Interviewer: What surface of the target does this antibody cover?

Designer: A largely acidic patch of pseudoazurin from Alphaproteobacteria, made up of helical stretches and neighbouring loops.

Interviewer: The target sequence is: MLTKLMMTAALALTATLAQAETIEVHMLNKGEAGAMVFEPAFVAAQPGDVIHFIPTDKGHNVEAIEGMVPDGVEGFKSKINAEFELTVDAEGVYGIKCTPHYAMGMVALIQVGAPVNLDEAEAVRQRGKAQARMADLIAQVE

The starting antibody Fv is: VH: QVQLVQSGAEVKKPGASVKVSCKAFGYTSIDYTTHWVRQAPGQGLEWVGWIIPWIGKTRYAQKFQGRVTMTRDTSISTAYMELSRLRSDDTAVYYCARYDVENKKGMDSWGQGTMVTVSS VL: DIQMTQSPSSVSASVGDRVTIACQASQYIDNRLNWYQQRPGKAPQLLIYKASNLASGVPSRFSGSGSGTDFTLTINSLQPEDFATYYCQQSRQRPLTFGGGTKLEIK

The two are predicted to dock like this:
Amino acid sequence: MLTKLMMTAALALTATLAQAETIEVHMLNKGEAGAMVFEPAFVAAQPGDVIHFIPTDKGHNVEAIEGMVPDGVEGFKSKINAEFELTVDAEGVYGIKCTPHYAMGMVALIQVGAPVNLDEAEAVRQRGKAQARMADLIAQVE
Amino acid sequence: QVQLVQSGAEVKKPGASVKVSCKAFGYTSIDYTTHWVRQAPGQGLEWVGWIIPWIGKTRYAQKFQGRVTMTRDTSISTAYMELSRLRSDDTAVYYCARYDVENKKGMDSWGQGTMVTVSS
Amino acid sequence: DIQMTQSPSSVSASVGDRVTIACQASQYIDNRLNWYQQRPGKAPQLLIYKASNLASGVPSRFSGSGSGTDFTLTINSLQPEDFATYYCQQSRQRPLTFGGGTKLEIK
């Protein structure tokens, strides 16, 4: 009985230490989904992971979509052509756009653990081609 | 400038249905969610549900699930709430209100209310 | 569901008084707390959003504070038009829920 409790505690401790990852997302003029894309566009992450946005093609940035980040998360907006690292600590979904290409459908969605803000994120009106692309990303949330 | 105008008072018998309209003025209605809130005489406010007008998706409070239907006609900037199988305890003023989801600014504009009276 | 408890249920005060109204959530709601004023026979009107932000056109004598589960609405220098019922409301999760209301009466 006592040894089972110690083994359980040890496994929980090692799991927390092993969970941080860096996930690369490329900003592209053209990808599998068409023109103006983040790849991957859907990211499943855990609290503490880092999302590394790489400006593989010119003319892109990373901006939080208003109303599509968890409570307590400050909005963010990177400069055009900049590498950008986003540490995701708060659980929920993070809606991402490229500022100049939002209406062309350049969006991404990051799920960090439990999708606690999904109802509010889904209520945010998307622009132009982002409507269909974001709907497909939201459908991937588990 | 911003205004929500609701349909007039209704008197219904138990078991009937009622459909309340809410027409939006002074803003683009598909940019906001529309909430429905009711208030029984002398009582507090009770959330009924909401509709996301640009996709038509709805969420209802559990006690109304199966009896309420919220719809919209974006061409005339109008939201609707229909409540079926009415009971005497559905007697209330029914309000529509808009909600700014992007800025999380609460229900910042309300209709004037529609009194629905259910009596035998 | 998140229950919202307001206190007091009613308060009598004089013009010029400072009035405070408390609201407590049954679970953590961060700052997702709104305050509404409802004058007799009228629809509610938004006063405060996200715990402490004044809605457009609301006089500066109104203020809100708190986070987590405990919130207050304060009216400094009560005016005759402040004679109304006040409701808190959480927007952290669905269903949205309101406090029971606080009726402010002028002595």

How should I read what follows?

Designer: All structures and outcomes are computed, not measured, and may not reflect real binding. Numbering is sequential along each chain, not by an antibody scheme. Antibody residues carry VH or VL; unlabelled ones are the target's.

Interviewer: VH E102, in CDR-H3, rests against the target's E66. In which direction does VH E102R push predicted binding?

Designer: Upward, so this variant becomes the parent, the design that later mutations build on. The arginine still meets E66 and hydrogen-bonds to the R125 backbone, while VL R94 gains a salt bridge to E120. Removing a negative charge beside E66 probably helps.

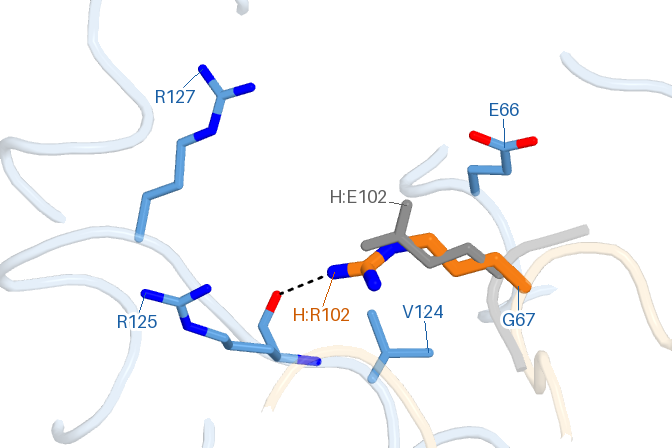
VH E102R near target E66 and R125, with the old side chain gray, the new one orange and target residues blue. Here and below, any dashes link polar atoms that lie close in one sampled model; only those that persist from model to model count as bonds in the text.

Interviewer: VH W54, in CDR-H2, hydrogen-bonds to the A123 backbone and lies against V124, R125 and Q131. Which way does modelled affinity move with VH W54Y?

Designer: Downward, so the parent stays. Tyrosine keeps R125 and Q131 but loses V124 and the hydrogen bond, and VL R94 lets go of E120. The smaller ring apparently cannot replace the indole's breadth and NH donor.

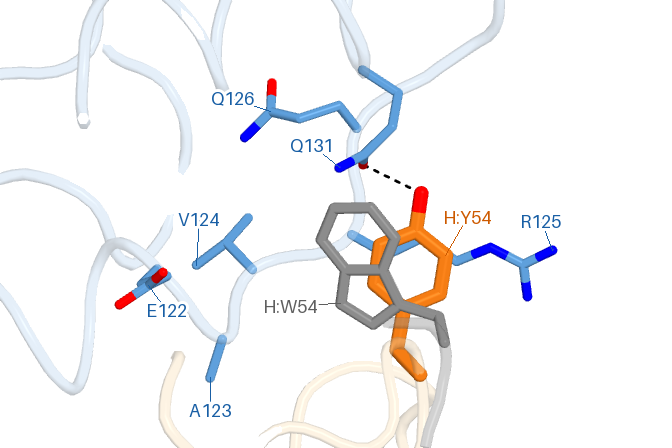
VH W54Y beside target A123, V124, R125 and Q131.

Interviewer: Next door, VH I55 leans on E122. Is VH I55K expected to harm or help the complex?

Designer: To help, and it is carried forward. Lysine forms a salt bridge with E122, plausibly a better partner for a carboxylate than a hydrocarbon is. VH W54 gains packing against A123 and VH K104 bonds to the G67 backbone, though VH R102 loses its bond to R125.

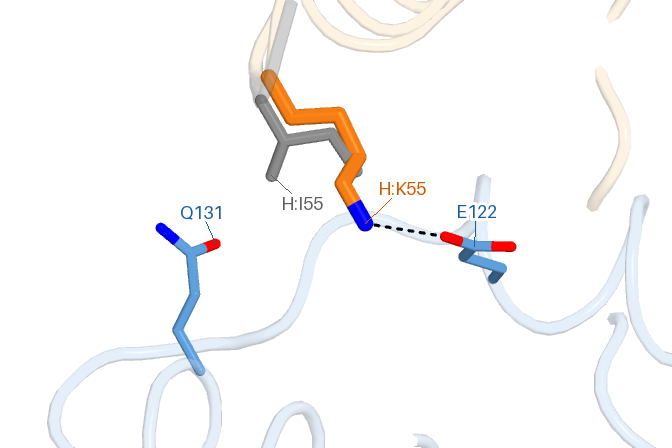
VH I55K with target E122 and Q131.

Interviewer: VH Y32, in CDR-H1, has no consistent contact, while VH K104, in CDR-H3, has that bond to G67. Would VH Y32S with VH K104R be a gain or a loss?

Designer: A predicted gain, and both enter the parent. The arginine bonds to the backbones of G67 and V69, pairs with D71 and rests on E120; the serine only grazes A123. Among other shifts, VH D31 trades its R125 salt bridge for a backbone bond, and VH R59 loses its bridge to D119. This variant alone cannot apportion the credit.

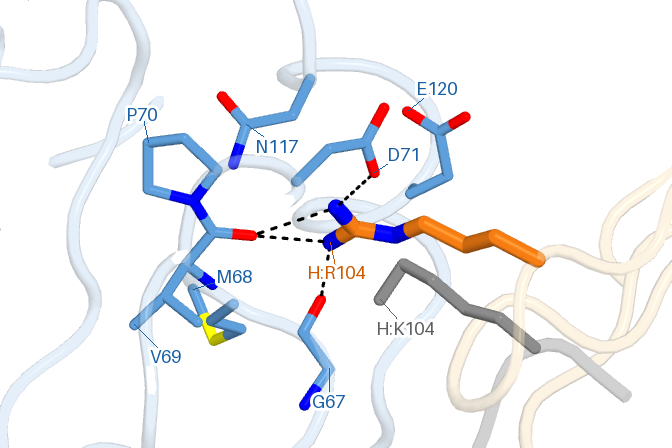
VH K104R among target G67, V69, D71 and E120.

Interviewer: VH W54 now covers A123, V124, R125 and Q131, with its backbone bond intact. Does binding get worse or better with VH W54V?

Designer: Much worse, by prediction, so tryptophan stays. The antibody can no longer be placed reliably, leaving no new contacts to describe. Valine is probably too short to cover this patch, and its side chain cannot donate a hydrogen bond.

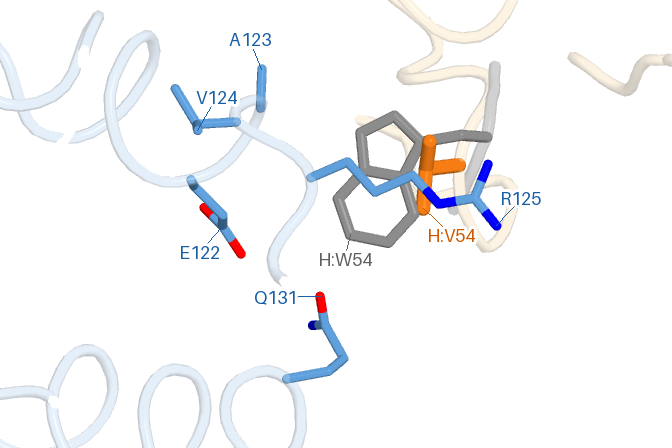
VH W54V laid onto the parent's pose, near target A123, V124, R125 and Q131.

Interviewer: VH R104 engages G67, V69, D71 and E120. What's the binding outcome of reverting it, with VH R104K?

Designer: A predicted reduction, so arginine remains. Lysine keeps V69 and forms salt bridges with D71 and E120, but misses G67, and VH D31 loses contact with V124. Since VH S32 is unchanged, arginine itself contributes, perhaps because its broad guanidinium can reach both backbone sites at once.

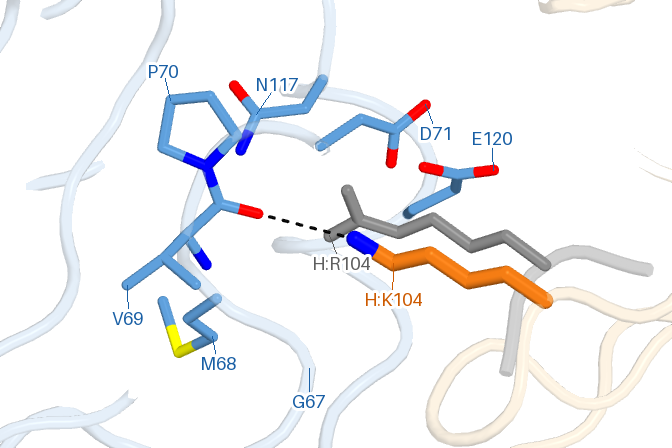
VH R104K among target G67, V69, D71 and E120.

Interviewer: VH R59, in CDR-H2, just brushes E122, and VH Y99, in CDR-H3, lies against E120 and hydrogen-bonds to it. In which direction do VH R59E and VH Y99N together push binding?

Designer: Sharply downward in the prediction, with no dependable arrangement of the complex. Neither is kept. Adding an acid near an acidic surface could be responsible, as could losing the tyrosine's hold on E120.

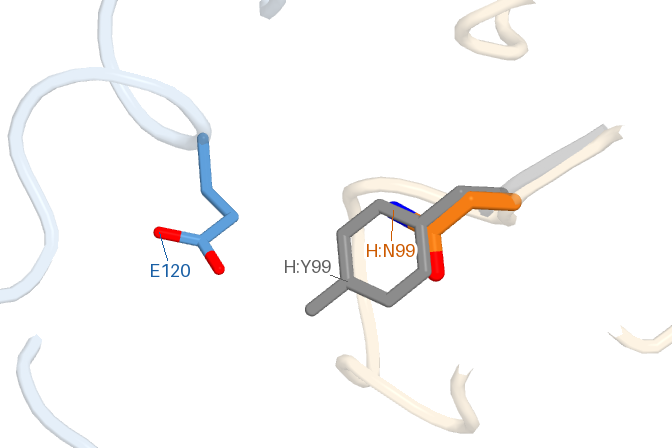
VH Y99N laid onto the parent's pose, with target E120.

Interviewer: Back to VH R104, which links the loop around V69 with E120. Which way does affinity move with VH R104Y?

Designer: Predicted affinity falls steeply, and the parent stands. The variant's placement is uncertain, but a rigid, neutral ring presumably cannot reproduce the D71 salt bridge and both backbone bonds.

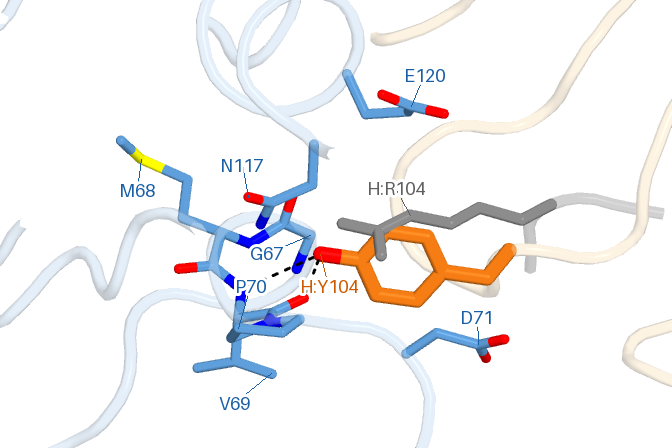
VH R104Y with target G67, V69, D71 and E120.

Interviewer: Is VH R104G, at that same junction of loop and helix, harmful or helpful?

Designer: Very harmful, as modelled, and it is set aside. No trustworthy complex emerges. Glycine has no side chain to clash, so the missing arginine interactions are a likelier common explanation than crowding.

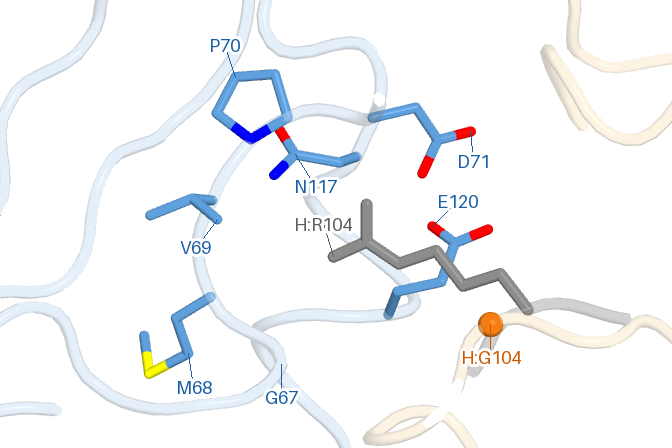
VH R104G with target G67, V69, D71 and E120.

Interviewer: VH K55 and VH R102 form salt bridges with E122 and E66, respectively. Would VH K55R with VH R102K be a gain or a loss?

Designer: Neither, as computed, so the parent is unchanged. VH K102 keeps the E66 bridge and also touches G67. VH R55 only skims E122, but VH R59 now pairs with that acid, and VL K50 with D71. Preserving positive charge may suffice, although opposing effects could be cancelling.

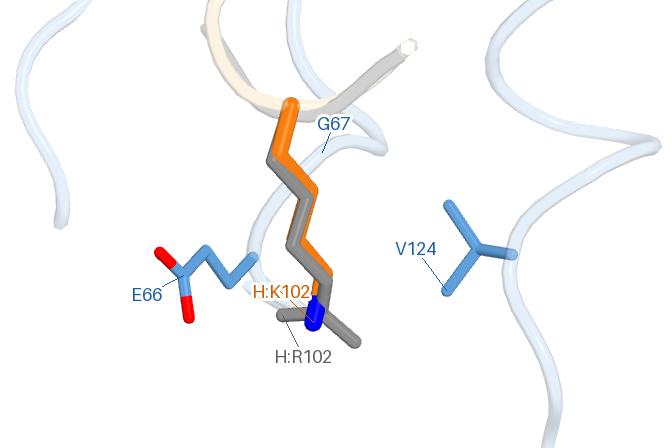
VH R102K near target E66, G67 and V124.

Interviewer: VH V101, in CDR-H3, sits against E120 and A123. Does binding get worse or better with VH V101I?

Designer: It is predicted to get much worse, so valine stays. Isoleucine keeps both contacts and adds V124. However, VH D31 loses V124 and R125, and VH K55 swaps its E122 salt bridge for a backbone bond, while VH W50 and VH R59 gain polar contacts. That mixed picture doesn't explain so large a drop; perhaps the extra bulk disturbs the fit against the helix.

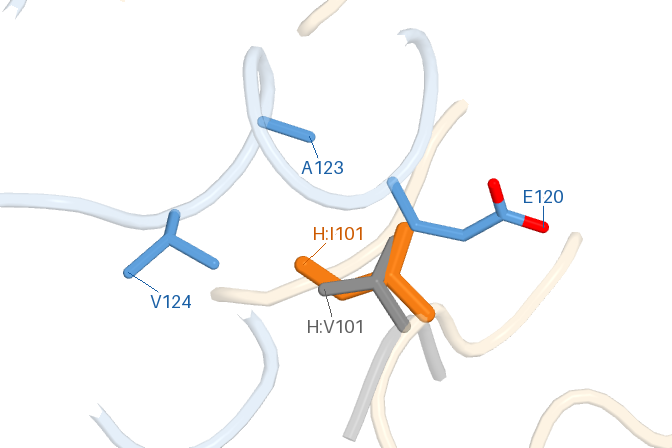
VH V101I against target E120, A123 and V124.

Interviewer: VH Y99 holds E120 through packing and a hydrogen bond. What's the outcome of VH Y99N alone?

Designer: A large predicted reduction, again without a reliable placement, and tyrosine is retained. Asparagine is probably too short to do the same job. This mutation could account for the earlier pair's decline, leaving the effect of VH R59E unknown.

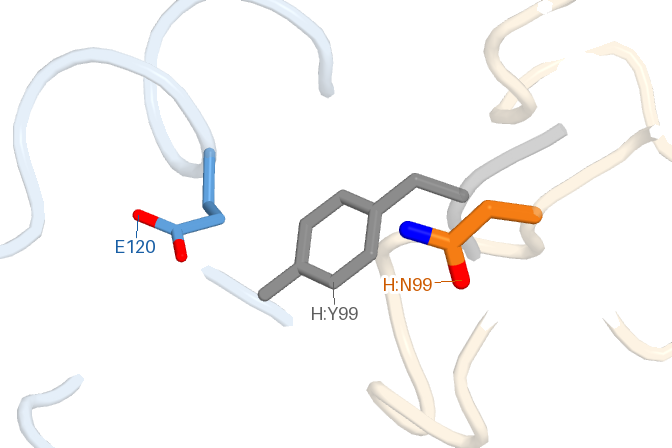
VH Y99N beside target E120.

Interviewer: Returning to VH V101, against E120 and A123, in which direction does VH V101R push binding?

Designer: Far downward, by prediction, so it is dropped. No clear binding geometry emerges. Despite the nearby acids, arginine fares badly, as isoleucine does, which suggests there is little room for anything larger than valine.

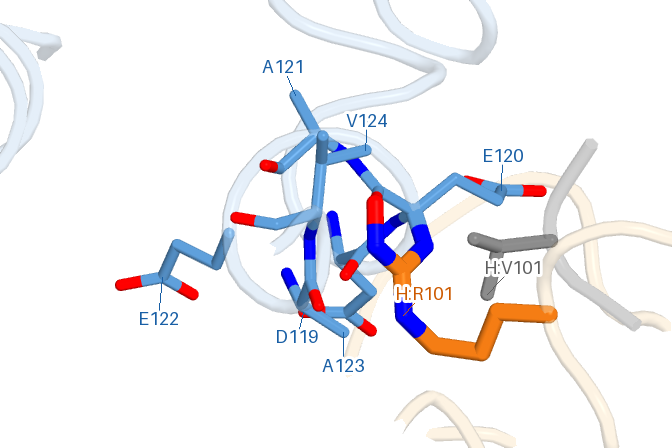
VH V101R beside target D119, E120, E122 and A123.

Interviewer: VH I30, in CDR-H1, rests on R125. Which way does affinity move with VH I30T?

Designer: Upward, as modelled, making this the new parent. Threonine hardly reaches R125, so the contacts don't explain the gain. A smaller, polar residue may simply sit more comfortably beside that charged side chain.

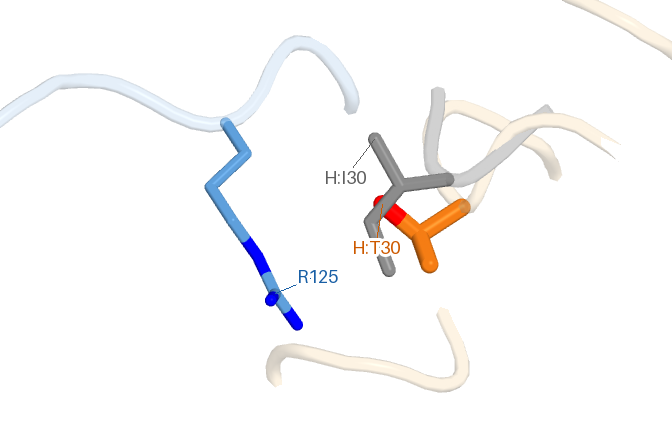
VH I30T beside target R125.

Interviewer: In this parent, VH W54 still bonds to the A123 backbone and covers A123, V124, R125 and Q131. Is VH W54Y harmful or helpful here?

Designer: Strongly harmful in the prediction, and it is not adopted. The loss is larger than in the earlier background, and this time the antibody has no convincing placement. Both results suggest that the site favors the indole's shape and hydrogen bond.

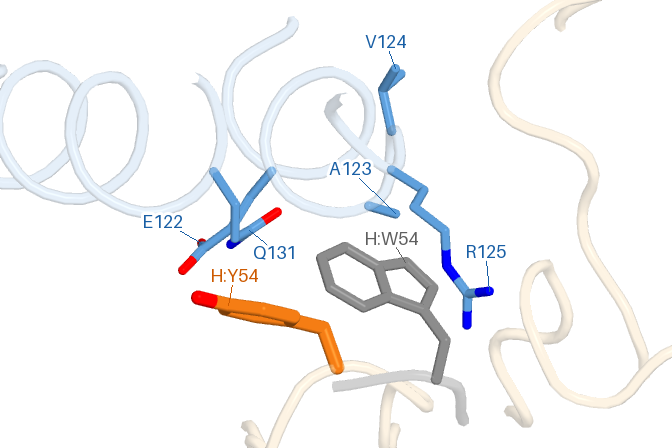
VH W54Y laid onto the parent's pose, near target A123, V124, R125 and Q131.

Interviewer: VH R102 forms a salt bridge with E66, and VL R94, in CDR-L3, forms one with D119. Would VH R102S with VL R94N be a gain or a loss?

Designer: A predicted loss, so both arginines stay. Serine makes no lasting contact, and asparagine offers D119 only a hydrogen bond. New bridges from VH R59 to D119 and VH R104 to E120 apparently don't compensate. Reduced charge pairing is a likely cause, but neither mutation can be singled out.

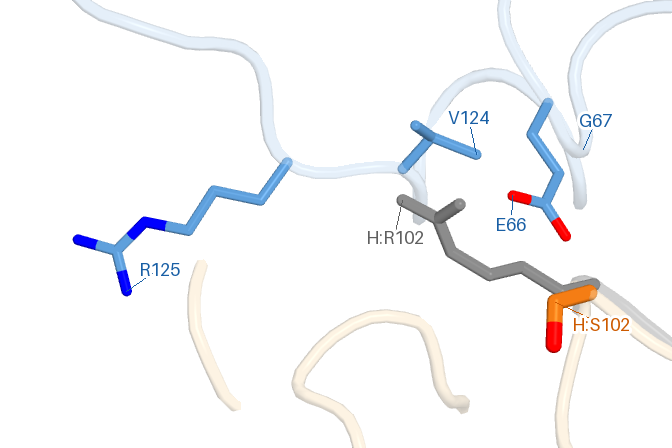
VH R102S near target E66, G67, V124 and R125.

Interviewer: Which design is best overall?

Designer: The one carrying VH I30T, VH Y32S, VH I55K, VH E102R and VH K104R, with VL unchanged. It is predicted to bind far better than the start, with a confidently modelled interface. Its sequence is: VH: QVQLVQSGAEVKKPGASVKVSCKAFGYTSTDSTTHWVRQAPGQGLEWVGWIIPWKGKTRYAQKFQGRVTMTRDTSISTAYMELSRLRSDDTAVYYCARYDVRNRKGMDSWGQGTMVTVSS VL: DIQMTQSPSSVSASVGDRVTIACQASQYIDNRLNWYQQRPGKAPQLLIYKASNLASGVPSRFSGSGSGTDFTLTINSLQPEDFATYYCQQSRQRPLTFGGGTKLEIK

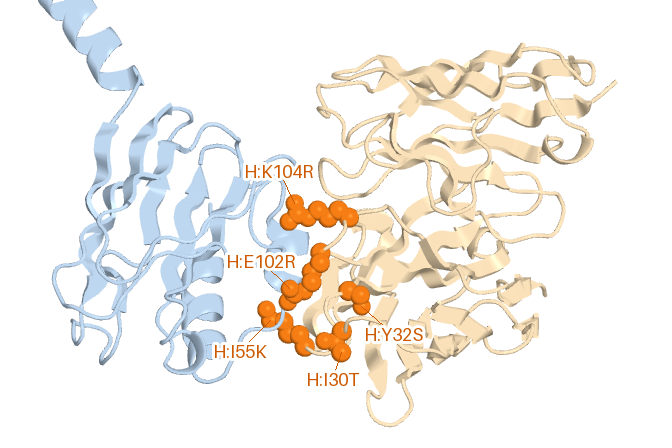
The whole final complex, with the target pale blue, the antibody pale orange and side chains that differ from the start as orange spheres.

Interviewer: What does this target want from a binder?

Designer: The predictions favor positive side chains facing its acids: VH K55 and VH K57 at E122, VH R102 at E66, VL R94 at D119, and VL R32 and VL K50 at D71, though not all are examined individually. At VH 104 they favor arginine specifically, which combines a salt bridge with bonds to the loop backbone.

Along the helix, shape seems to matter. The predictions favor tryptophan at VH 54 over A123 through R125, tyrosine at VH 99 against E120, and compact valine at VH 101, with threonine preferred to isoleucine at VH 30. They argue against shrinking either aromatic, replacing VH R104, removing the charges at VH 102 and VL 94 together, or enlarging VH 101, even with a positive residue.